# Tuning a minibinder against a family 9 glycosyltransferase

A tryptophan on a helix marks this site, offering a broad ring for nonpolar packing and a ring NH for hydrogen bonding. It belongs to the target, a glycosyltransferase family 9 protein from Xanthomonadaceae. All structures and outcomes here are computed predictions, untested by experiment.

Target sequence, possibly one domain of the protein: MIFDLRGGHLGDVMLAMPAMRVGDGVIVAEQHRIPGLDVTWLDAGKGVQSRHAPGLHMTKAWTLAVGREPIKHRLLPRERKLLLVIAPDVDAKERQWDKWGALRNALPGAVWITGRVSRRMWMWVLNAAHTVICPDTGTAHMADALGARVIGLYGRTFQQYAPTWDSSHCIARDRVTDICVEDVLERLHV

Starting minibinder, 93 residues: DFKAYSKIVQALLRGEEDDDDVADPSDDDDFEAILDRAFDIAEEEGDGPFEDGDEDEVKSDVLESMITFFRAFGDDDDDDDDIDFDRYFEGYR

Here is the predicted structure of the unmutated complex.
């Protein structure tokens, strides 16, 4: 099977990944390729596309498109999950949360992933996390795939882009800025 | 609760962001140099000095974790991992 993910970002690849099998092809730009996934990465070709619809989770869309049941891939060796990780960065304004500073003050022991990091360092840190707090972005999907508790901060796109395996600790509101620090802190203690 | 561990991981992340010569972690000597730099960064940021027992234990734990993890990727000569994540984790499509 060849997956056509041209124009997609890392989060799109992560959402399609449960539909993939060893030896499948994936067409995507190099910067969105996932280390440790046993597929053939392709620059060009023809492949399957999924549809987008409100209320249709993107992993479900892919599993329907290819006629497969979802599987969880092991990307990395098991590791002790010692860290609380916060990764706040996102370009899309509607996904930006305005209370990261207050959260930093409430959680002084957290490890922050901001700015420029290599994919391998980012994956290493996430693989050591028991909990990851982040907006609706590729970090949420990588952390979920690696077995961390994901406290994802979501607006209206939650049903399409929720973490595939455990979305139960995420927070969804009409607007991301409607989420308060106390909402996040409550999810840490569940 | 491993406060020292978290501080060293934070220093590793800060060092990679600011460093033009991020080492390829396929060599054990490179890992030790990266860790020594992380302890220096932590001290510059006011997070040290660490207690002697914590420093040795944290260094050993982090070193073992890095070696185990980066061995899983093998000898990958791909030098284009230096990507601004906030630009490439945006969106779906």
């Amino acid at each position: 099977m060849i997956f056509d993910l041209r124009g997609g970002h890392l989060g799109d690849v992560m959402l399609a990944m449960p539909a993939m099998r060893v030896g499948d092809g994936v067409i995507v730009a190099e910067q969105h390729r996932i280390p440790g996934l046993d597929v053939t990465w392709l620059d060009a070709g023809k492949g399957v596309q999924s549809r987008h619809a409100p209320g249709l989770h993107m992993t479900k869309a892919w599993t329907l498109a290819v006629g497969r049941e979802p599987i969880k891939h092991r990307l990395l060796p098991r590791e002790r999950k010692l860290l609380l990780v916060i990764a706040p960065d996102v370009d899309a304004k509607e996904r930006q949360w305005d209370k990261w500073g207050a959260l930093r003050n409430a959680l002084p022991g957290a490890v922050w992933i901001t700015g420029r990091v290599s994919r391998r360092m980012w994956m290493w840190v996430l693989n050591a996390a028991h909990t990851v707090i982040c907006p609706d972005t590729g970090t949420a999907h990588m952390a979920d795939a690696l077995g961390a508790r994901v406290i994802g901060l979501y607006g209206r796109t939650f049903q399409q882009y929720a973490p595939t395996w455990d979305s139960s600790h995420c927070i969804a509101r009409d607007r991301v800025t409607d989420i308060c620090v106390e909402d996040v802190l409550e999810r840490l203690h569940v | 609760d491993f406060k020292a561990y978290s501080k060293i991981v934070q220093a590793l992340l800060r060092g990679e962001e600011d460093d033009d010569d991020v080492a390829d972690p396929s060599d054990d000597d490179d890992f030790e140099a990266i860790l020594d730099r992380a302890f220096d960064i932590a001290e510059e940021e006011g997070d040290g000095p660490f207690e002697d027992g914590d420093e040795d234990e944290v260094k050993s734990d982090v070193l073992e974790s890095m070696i185990t993890f980066f061995r899983a990727f093998g000898d990958d000569d791909d030098d284009d991992d230096d990507i601004d994540f906030d630009r490439y984790f945006e969106g779906y499509r």

At the start, binder V9 and L12 on helix 1 and V62, M66, F69 and F70 on helix 4 surround that tryptophan, target W124. Each trial mutates the working design, meaning the best binder so far, and is compared with it. Mutated positions are always the binder's.

## 1. What does E to D at position 17 do?

E17, on helix 1, only grazes target loop residues T114, G115 and R116. Predicted affinity is about the same, so the starting design stays. The shorter D17 hydrogen bonds to the backbone of target R116, while binder Y92 loses contacts with target T137 and H141. These changes may offset each other.

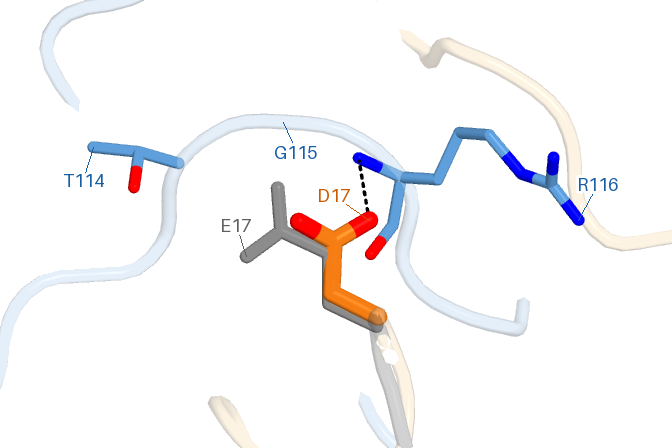
E to D at position 17 beside target T114, G115 and R116, with the old side chain gray, the new one orange and target residues blue. Throughout, dashed lines are the polar contacts of just the one model drawn; the text follows the consensus of the predictions, so the two can differ.

## 2. What comes of F to Q at position 2, E to Q at position 17 and P to A at position 25?

F2 on helix 1 rests against target L82, E17 skims target T114 to R116, and loop residue P25 brushes target R120. The result is a predicted gain, and all three mutations enter the working design.

The pose shifts. Q2 makes little contact, but Q17 hydrogen bonds to the backbone of target T114 and R116, and the A25 backbone bonds to target R120. Unlike a carboxylate, an amide can donate hydrogen bonds, which may suit this loop, though the trial cannot apportion credit.

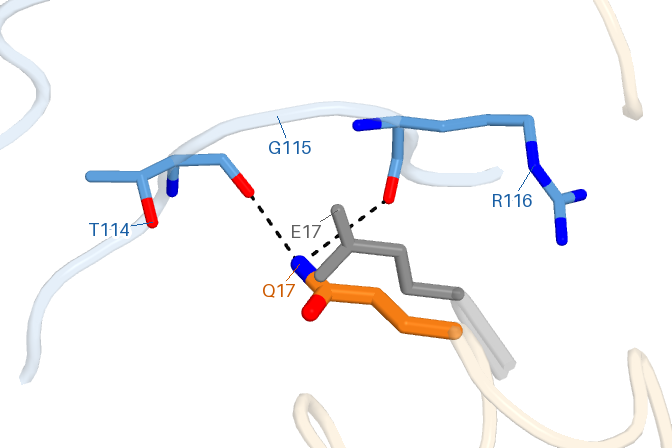
E to Q at position 17, with target T114, G115 and R116.

## 3. How do F to P at position 73, D to E at position 86 and R to G at position 87 fare?

F73 on helix 4 lies against target P35, L76, R120 and M123. On helix 5, D86 meets target D89, V90 and D91, and R87 meets target H9. Predicted affinity hardly moves, and the mutations are not kept. In a shifted pose, none of the new residues holds a contact. Relief of repulsion between binder D86 and target D91 might balance the lost packing.

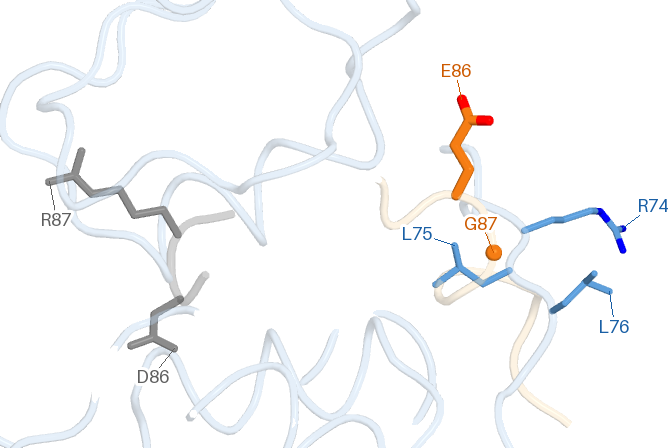
D to E at position 86 and R to G at position 87, with target R74, L75 and L76 and the old binder overlaid on the new pose.

## 4. Does D to E at position 20 matter?

D20, on helix 2, forms a salt bridge with target R116. Predicted affinity is higher, and E20 joins the working design. Surprisingly, the longer side chain only grazes R116. Elsewhere, binder F69 gains packing against target N127 and binder F70 against target M121, so the benefit may be indirect, through the seating of helix 4.

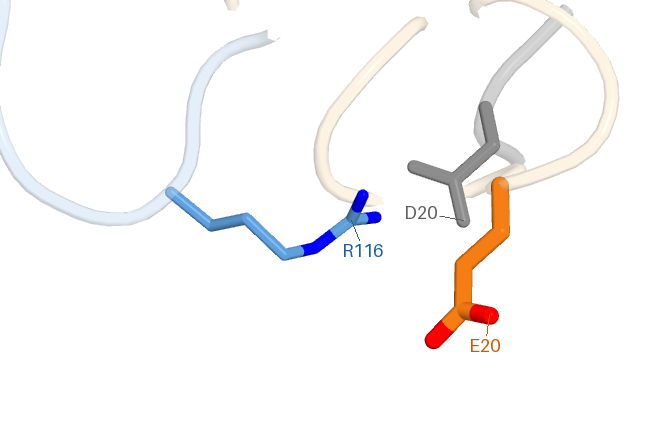
D to E at position 20, with target R116.

## 5. What follows from L to H at position 63?

L63 sits on helix 4 without a lasting target contact. The mutation brings a predicted loss and is dropped. H63 has no lasting contact either, so direct interactions do not explain this. A polar ring may disturb the binder's own packing.

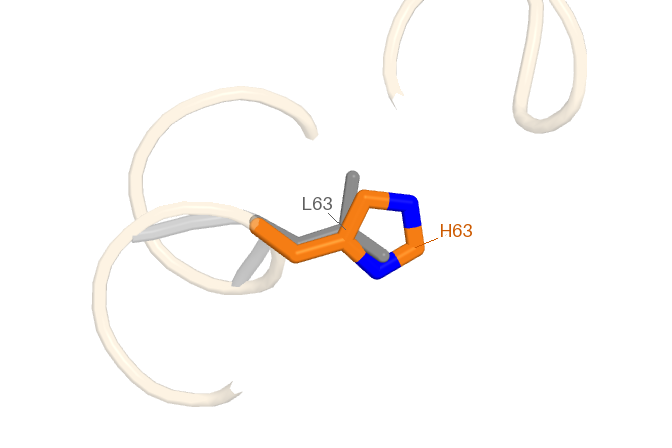
L to H at position 63, with no target residue near enough to draw.

## 6. What about E to A at position 16, F to R at position 85 and D to N at position 86?

E16 on helix 1 hydrogen bonds to the side chain and backbone of target S118 and leans on target M121. F85 skims target V117 and R119, while D86 now has no stable partner. Predicted affinity is lower, and the working design stands. A16 only brushes M121, and neither R85 nor N86 engages the target. Losing the S118 bonds is a plausible cause, although it is not isolated.

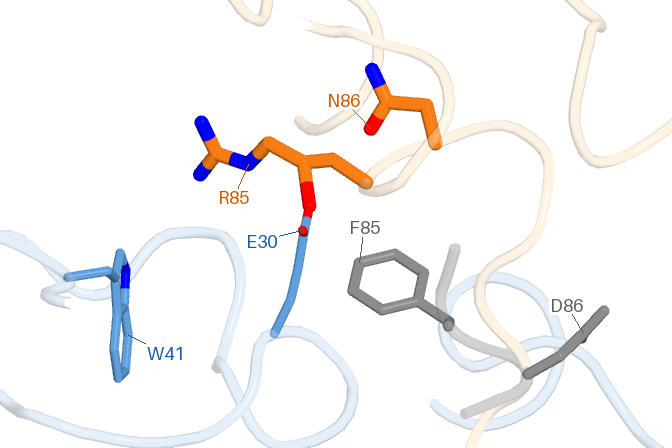
F to R at position 85 and D to N at position 86, with target E30 and W41 and the old binder overlaid on the new pose.

## 7. What do Q to Y at position 2, F to Y at position 89 and R to H at position 93 do?

Q2 now touches target L83, F89 on helix 5 rests on target W122, and the terminal R93 has no settled contact. Predicted affinity stays level, so nothing carries forward. Y2 packs against target L82, while Y89 and H93 make only glancing contacts. A new salt bridge from binder D78 to target R119 may help offset the lost W122 packing.

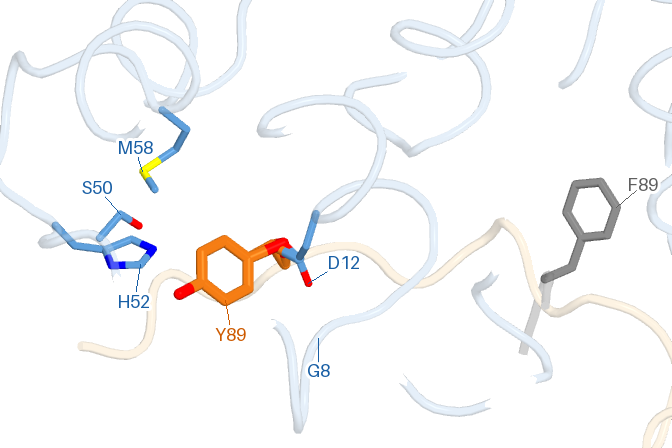
F to Y at position 89, with target G8, D12, S50, H52 and M58 and the old binder overlaid on the new pose.

## 8. How do G to S at position 74, F to L at position 85 and F to L at position 89 fare?

G74 on helix 4 holds no contact, F85 lightly touches target V117 and R119, and F89 meets target W122. There is no clear predicted gain or loss, and the set is left behind. Both leucines reach W122, and L89 adds packing against target L10 and a backbone hydrogen bond to target T137. This patch seems to accept nonpolar side chains without an aromatic ring.

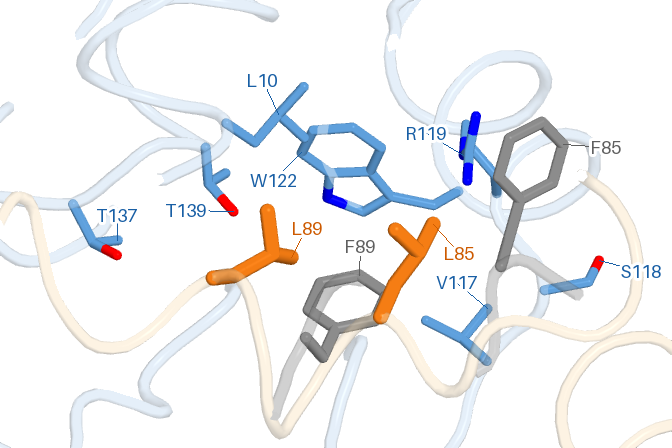
F to L at positions 85 and 89, with target residues including L10, W122 and T137 and the old binder overlaid on the new pose.

## 9. What happens with Q to D at position 17?

Q17 hydrogen bonds to the backbone of target T114 and R116. A predicted loss follows, so Q17 stays. D17 holds no contact, and binder A25 loses its bond to target R120. Since D and E perform alike in trial 1, this single mutation suggests that the neutral amide suits the loop better than either acid.

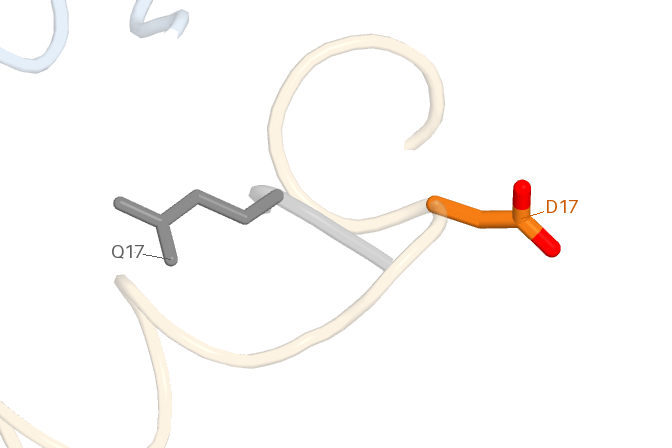
Q to D at position 17, with the old binder overlaid on the new pose and no target residue near enough to draw.

## 10. Does D to W at position 86 change anything?

D86 has no regular partner on the target. Predicted affinity is essentially unchanged, and the mutation is not adopted. W86 settles against target R116, and binder F85 reaches target L10. Extra contact from helix 5 apparently adds little here.

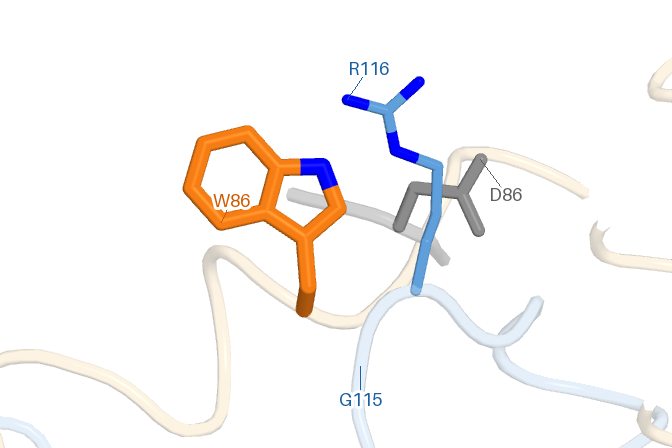
D to W at position 86, with target G115 and R116 and the old binder overlaid on the new pose.

## 11. What does A to L at position 23 do?

A23, on helix 2, hydrogen bonds through its backbone to target R120. Predicted affinity falls, so alanine remains. L23 merely skims target S118 and R120, and binder F70 parts from target M121. The bulkier side chain may keep the backbone from approaching the arginine.

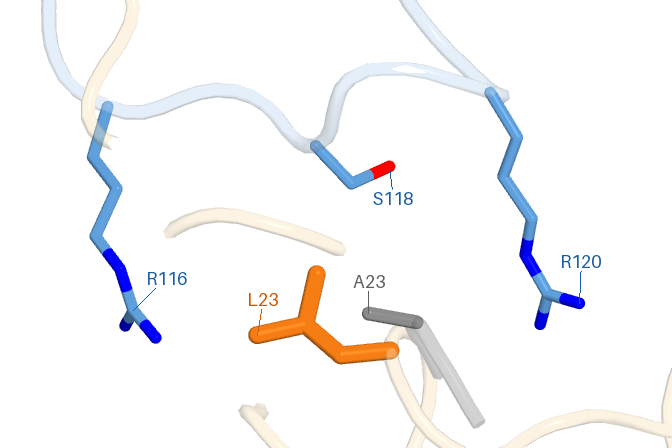
A to L at position 23, with target R116, S118 and R120.

## 12. What comes of Q to D at position 2, Q to W at position 17 and F to W at position 70?

Q2 touches target L83, Q17 bonds to target T114 and R116, and F70 lies against target R120, M121 and W124. Together the mutations give a predicted loss and are discarded. D2 and W17 make only faint contacts, and W70 keeps R120 and W124 but loses M121. Binder E16 also loses its bonds to target S118, so disruption of the polar contacts on helix 1 may be responsible.

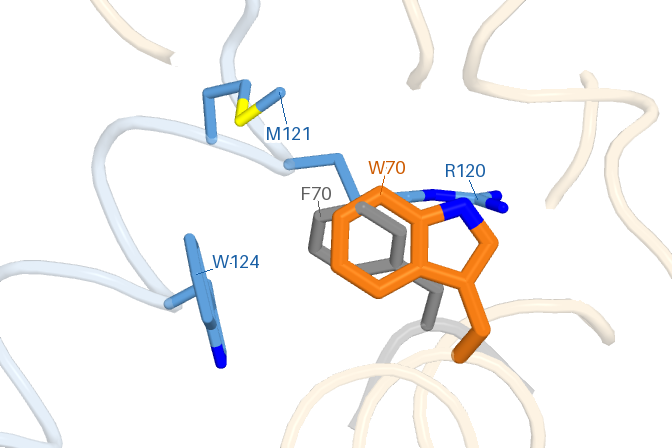
F to W at position 70, with target R120, M121 and W124.

## 13. What about E to I at position 16, F to T at position 89 and R to K at position 93?

E16 bonds to target S118, F89 rests on target W122, and R93 is unengaged. Predicted affinity is lower, and none is kept. In a shifted pose, I16 packs against target M121, the T89 backbone bonds to target T137, and K93 touches target G7. These probably cannot replace the lost hydrogen bonds to S118 and from binder A23 and A25 to target R120.

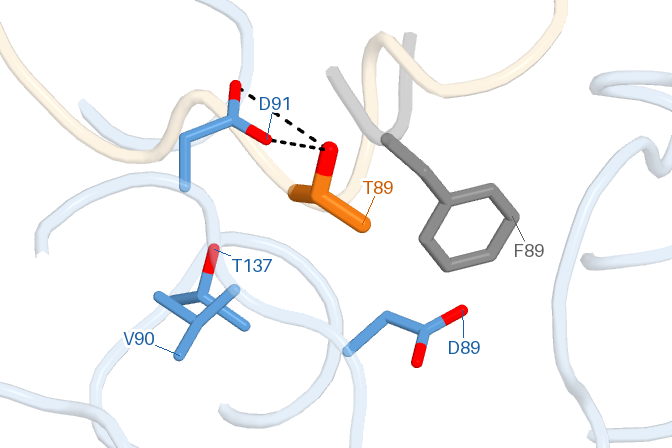
F to T at position 89, with target D89, V90, D91 and T137 and the old binder overlaid on the new pose.

## 14. How do Y to R at position 5, G to E at position 91 and R to E at position 93 fare?

Y5 on helix 1 lies against target K81 and L82, G91 on helix 5 grazes target H9, and R93 lacks a partner. With predicted affinity about even, the working design stays. R5 keeps the L82 contact despite a like charge nearby on target R80, and neither glutamate engages. Arginine's long hydrocarbon stem may stand in for the ring.

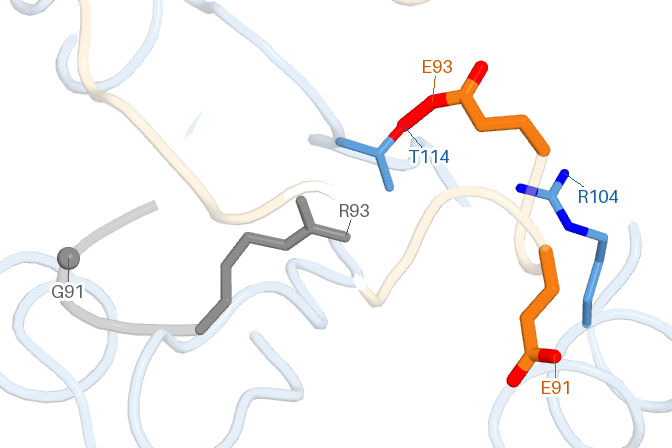
G to E at position 91 and R to E at position 93, with target R104 and T114 and the old binder overlaid on the new pose.

## 15. What follows from E to N at position 20, Y to W at position 92 and R to E at position 93?

E20 brushes target R116, Y92 on helix 5 sits against target T137, and R93 holds no contact. This set shows a predicted loss and is dropped. The pose shifts, with N20 and E93 unengaged and W92 skimming target D12 and H52. Removing a negative charge near R116 or enlarging residue 92 could each contribute.

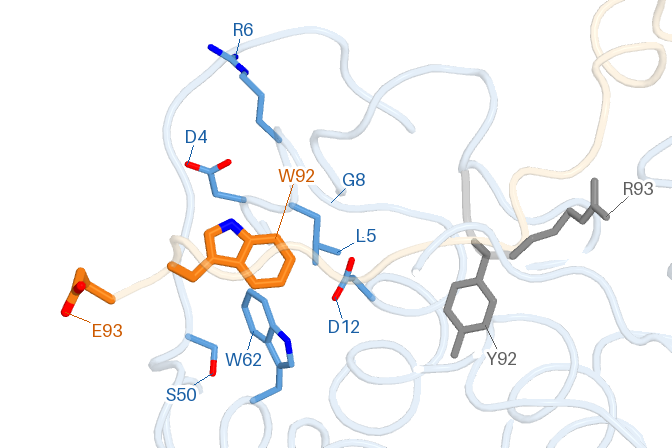
Y to W at position 92 and R to E at position 93, with target residues including R6, D12 and S50 and the old binder overlaid on the new pose.

## 16. Does F to M at position 73 matter?

F73 covers a nonpolar patch of target P35, L76 and M123. Predicted affinity is much the same, and phenylalanine is retained. M73 covers the same patch and also reaches target R120, suggesting that a flexible hydrophobic chain serves as well as a ring.

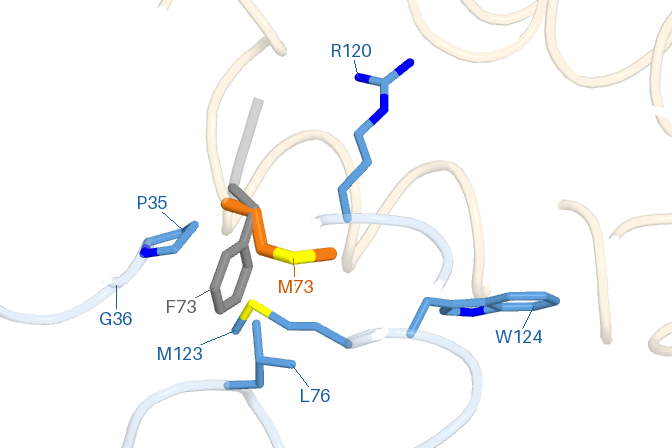
F to M at position 73, with target residues including P35, L76, R120 and M123.

## 17. What do Q to I at position 2, E to S at position 16 and F to E at position 85 do?

Q2 meets target L83, E16 bonds to target S118, and F85 grazes target V117 and R119. Predicted affinity drops, leaving the working design in place. The pose shifts, none of the new residues makes a firm contact, and binder A23 and A25 let go of target R120. Serine is probably too short to reach S118, though the other mutations may share the blame.

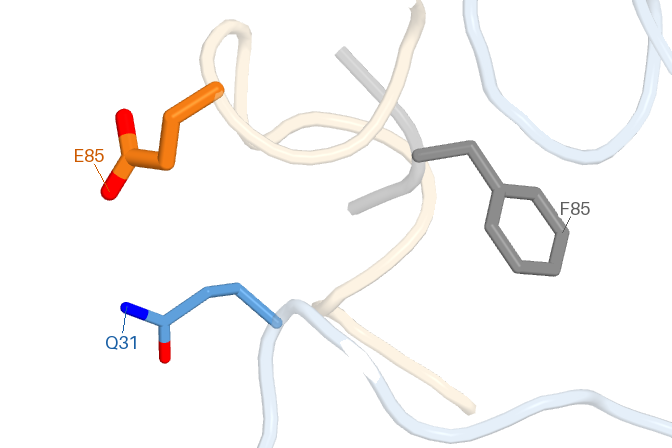
F to E at position 85, with target Q31 and the old binder overlaid on the new pose.

## 18. What happens with V to E at position 22?

V22, on helix 2, lightly touches target R120 and M121. The outcome is a predicted loss, and valine stays. E22 forms no salt bridge with R120, and the backbone bonds from binder A23 and A25 to that arginine disappear. Valine may help hold this stretch in shape.

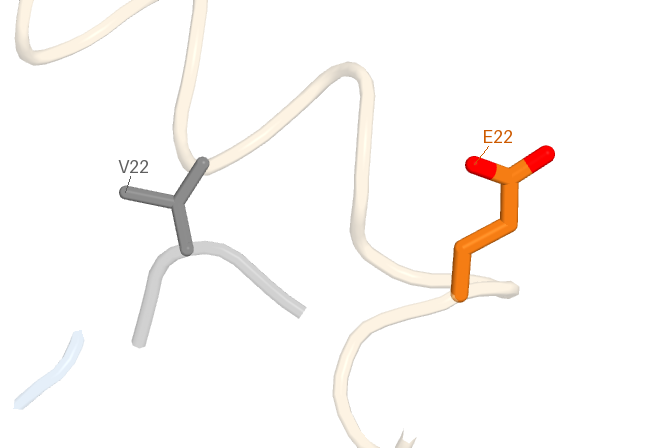
V to E at position 22, with the old binder overlaid on the new pose and no target residue near enough to draw.

## The final design

The best design overall comes from trial 4: DQKAYSKIVQALLRGEQDDEDVADASDDDDFEAILDRAFDIAEEEGDGPFEDGDEDEVKSDVLESMITFFRAFGDDDDDDDDIDFDRYFEGYR

It carries F to Q at position 2, E to Q at position 17, D to E at position 20 and P to A at position 25. Together they give a large predicted gain over the start.

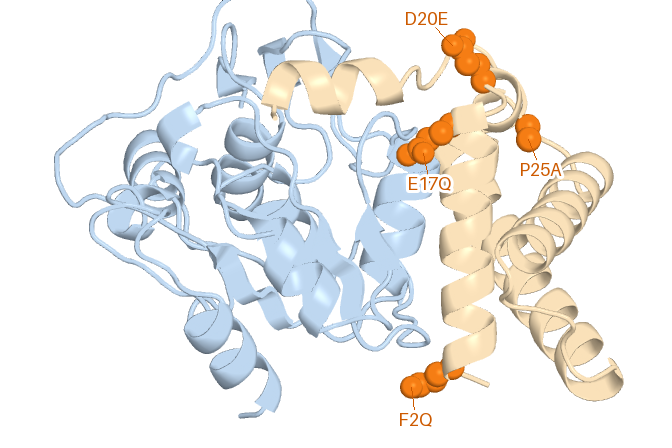
The whole final complex, with the target pale blue, the binder pale orange and side chains that differ from the start as orange spheres.

## What this target wants from a binder

The predictions favor a design with a nonpolar face around target W124, built from binder V9, L12, V62, M66, F69 and F70, with L13 alongside. Binder S65 hydrogen bonds to target E79 and W124, and binder Q10 to the backbone of target W112. Most of these positions are never mutated, so their importance is inferred from the modelled structure. Position 73 accepts either F or M.

Beside that face, the predictions favor E at position 16 for target S118 and Q at position 17 for the backbone of target T114 and R116. Every replacement of E16 accompanies a predicted loss, though always with other mutations. They also favor E over D at position 20, and binder V22, A23 and A25 in the stretch that offers its backbone to target R120. Helix 5 appears more tolerant, although binder Y88 and F89 pack against target W122.

The predictions argue against an acid at position 17 or 22, a bulky residue at position 23, and histidine in place of binder L63, even though that leucine makes no lasting contact with the target.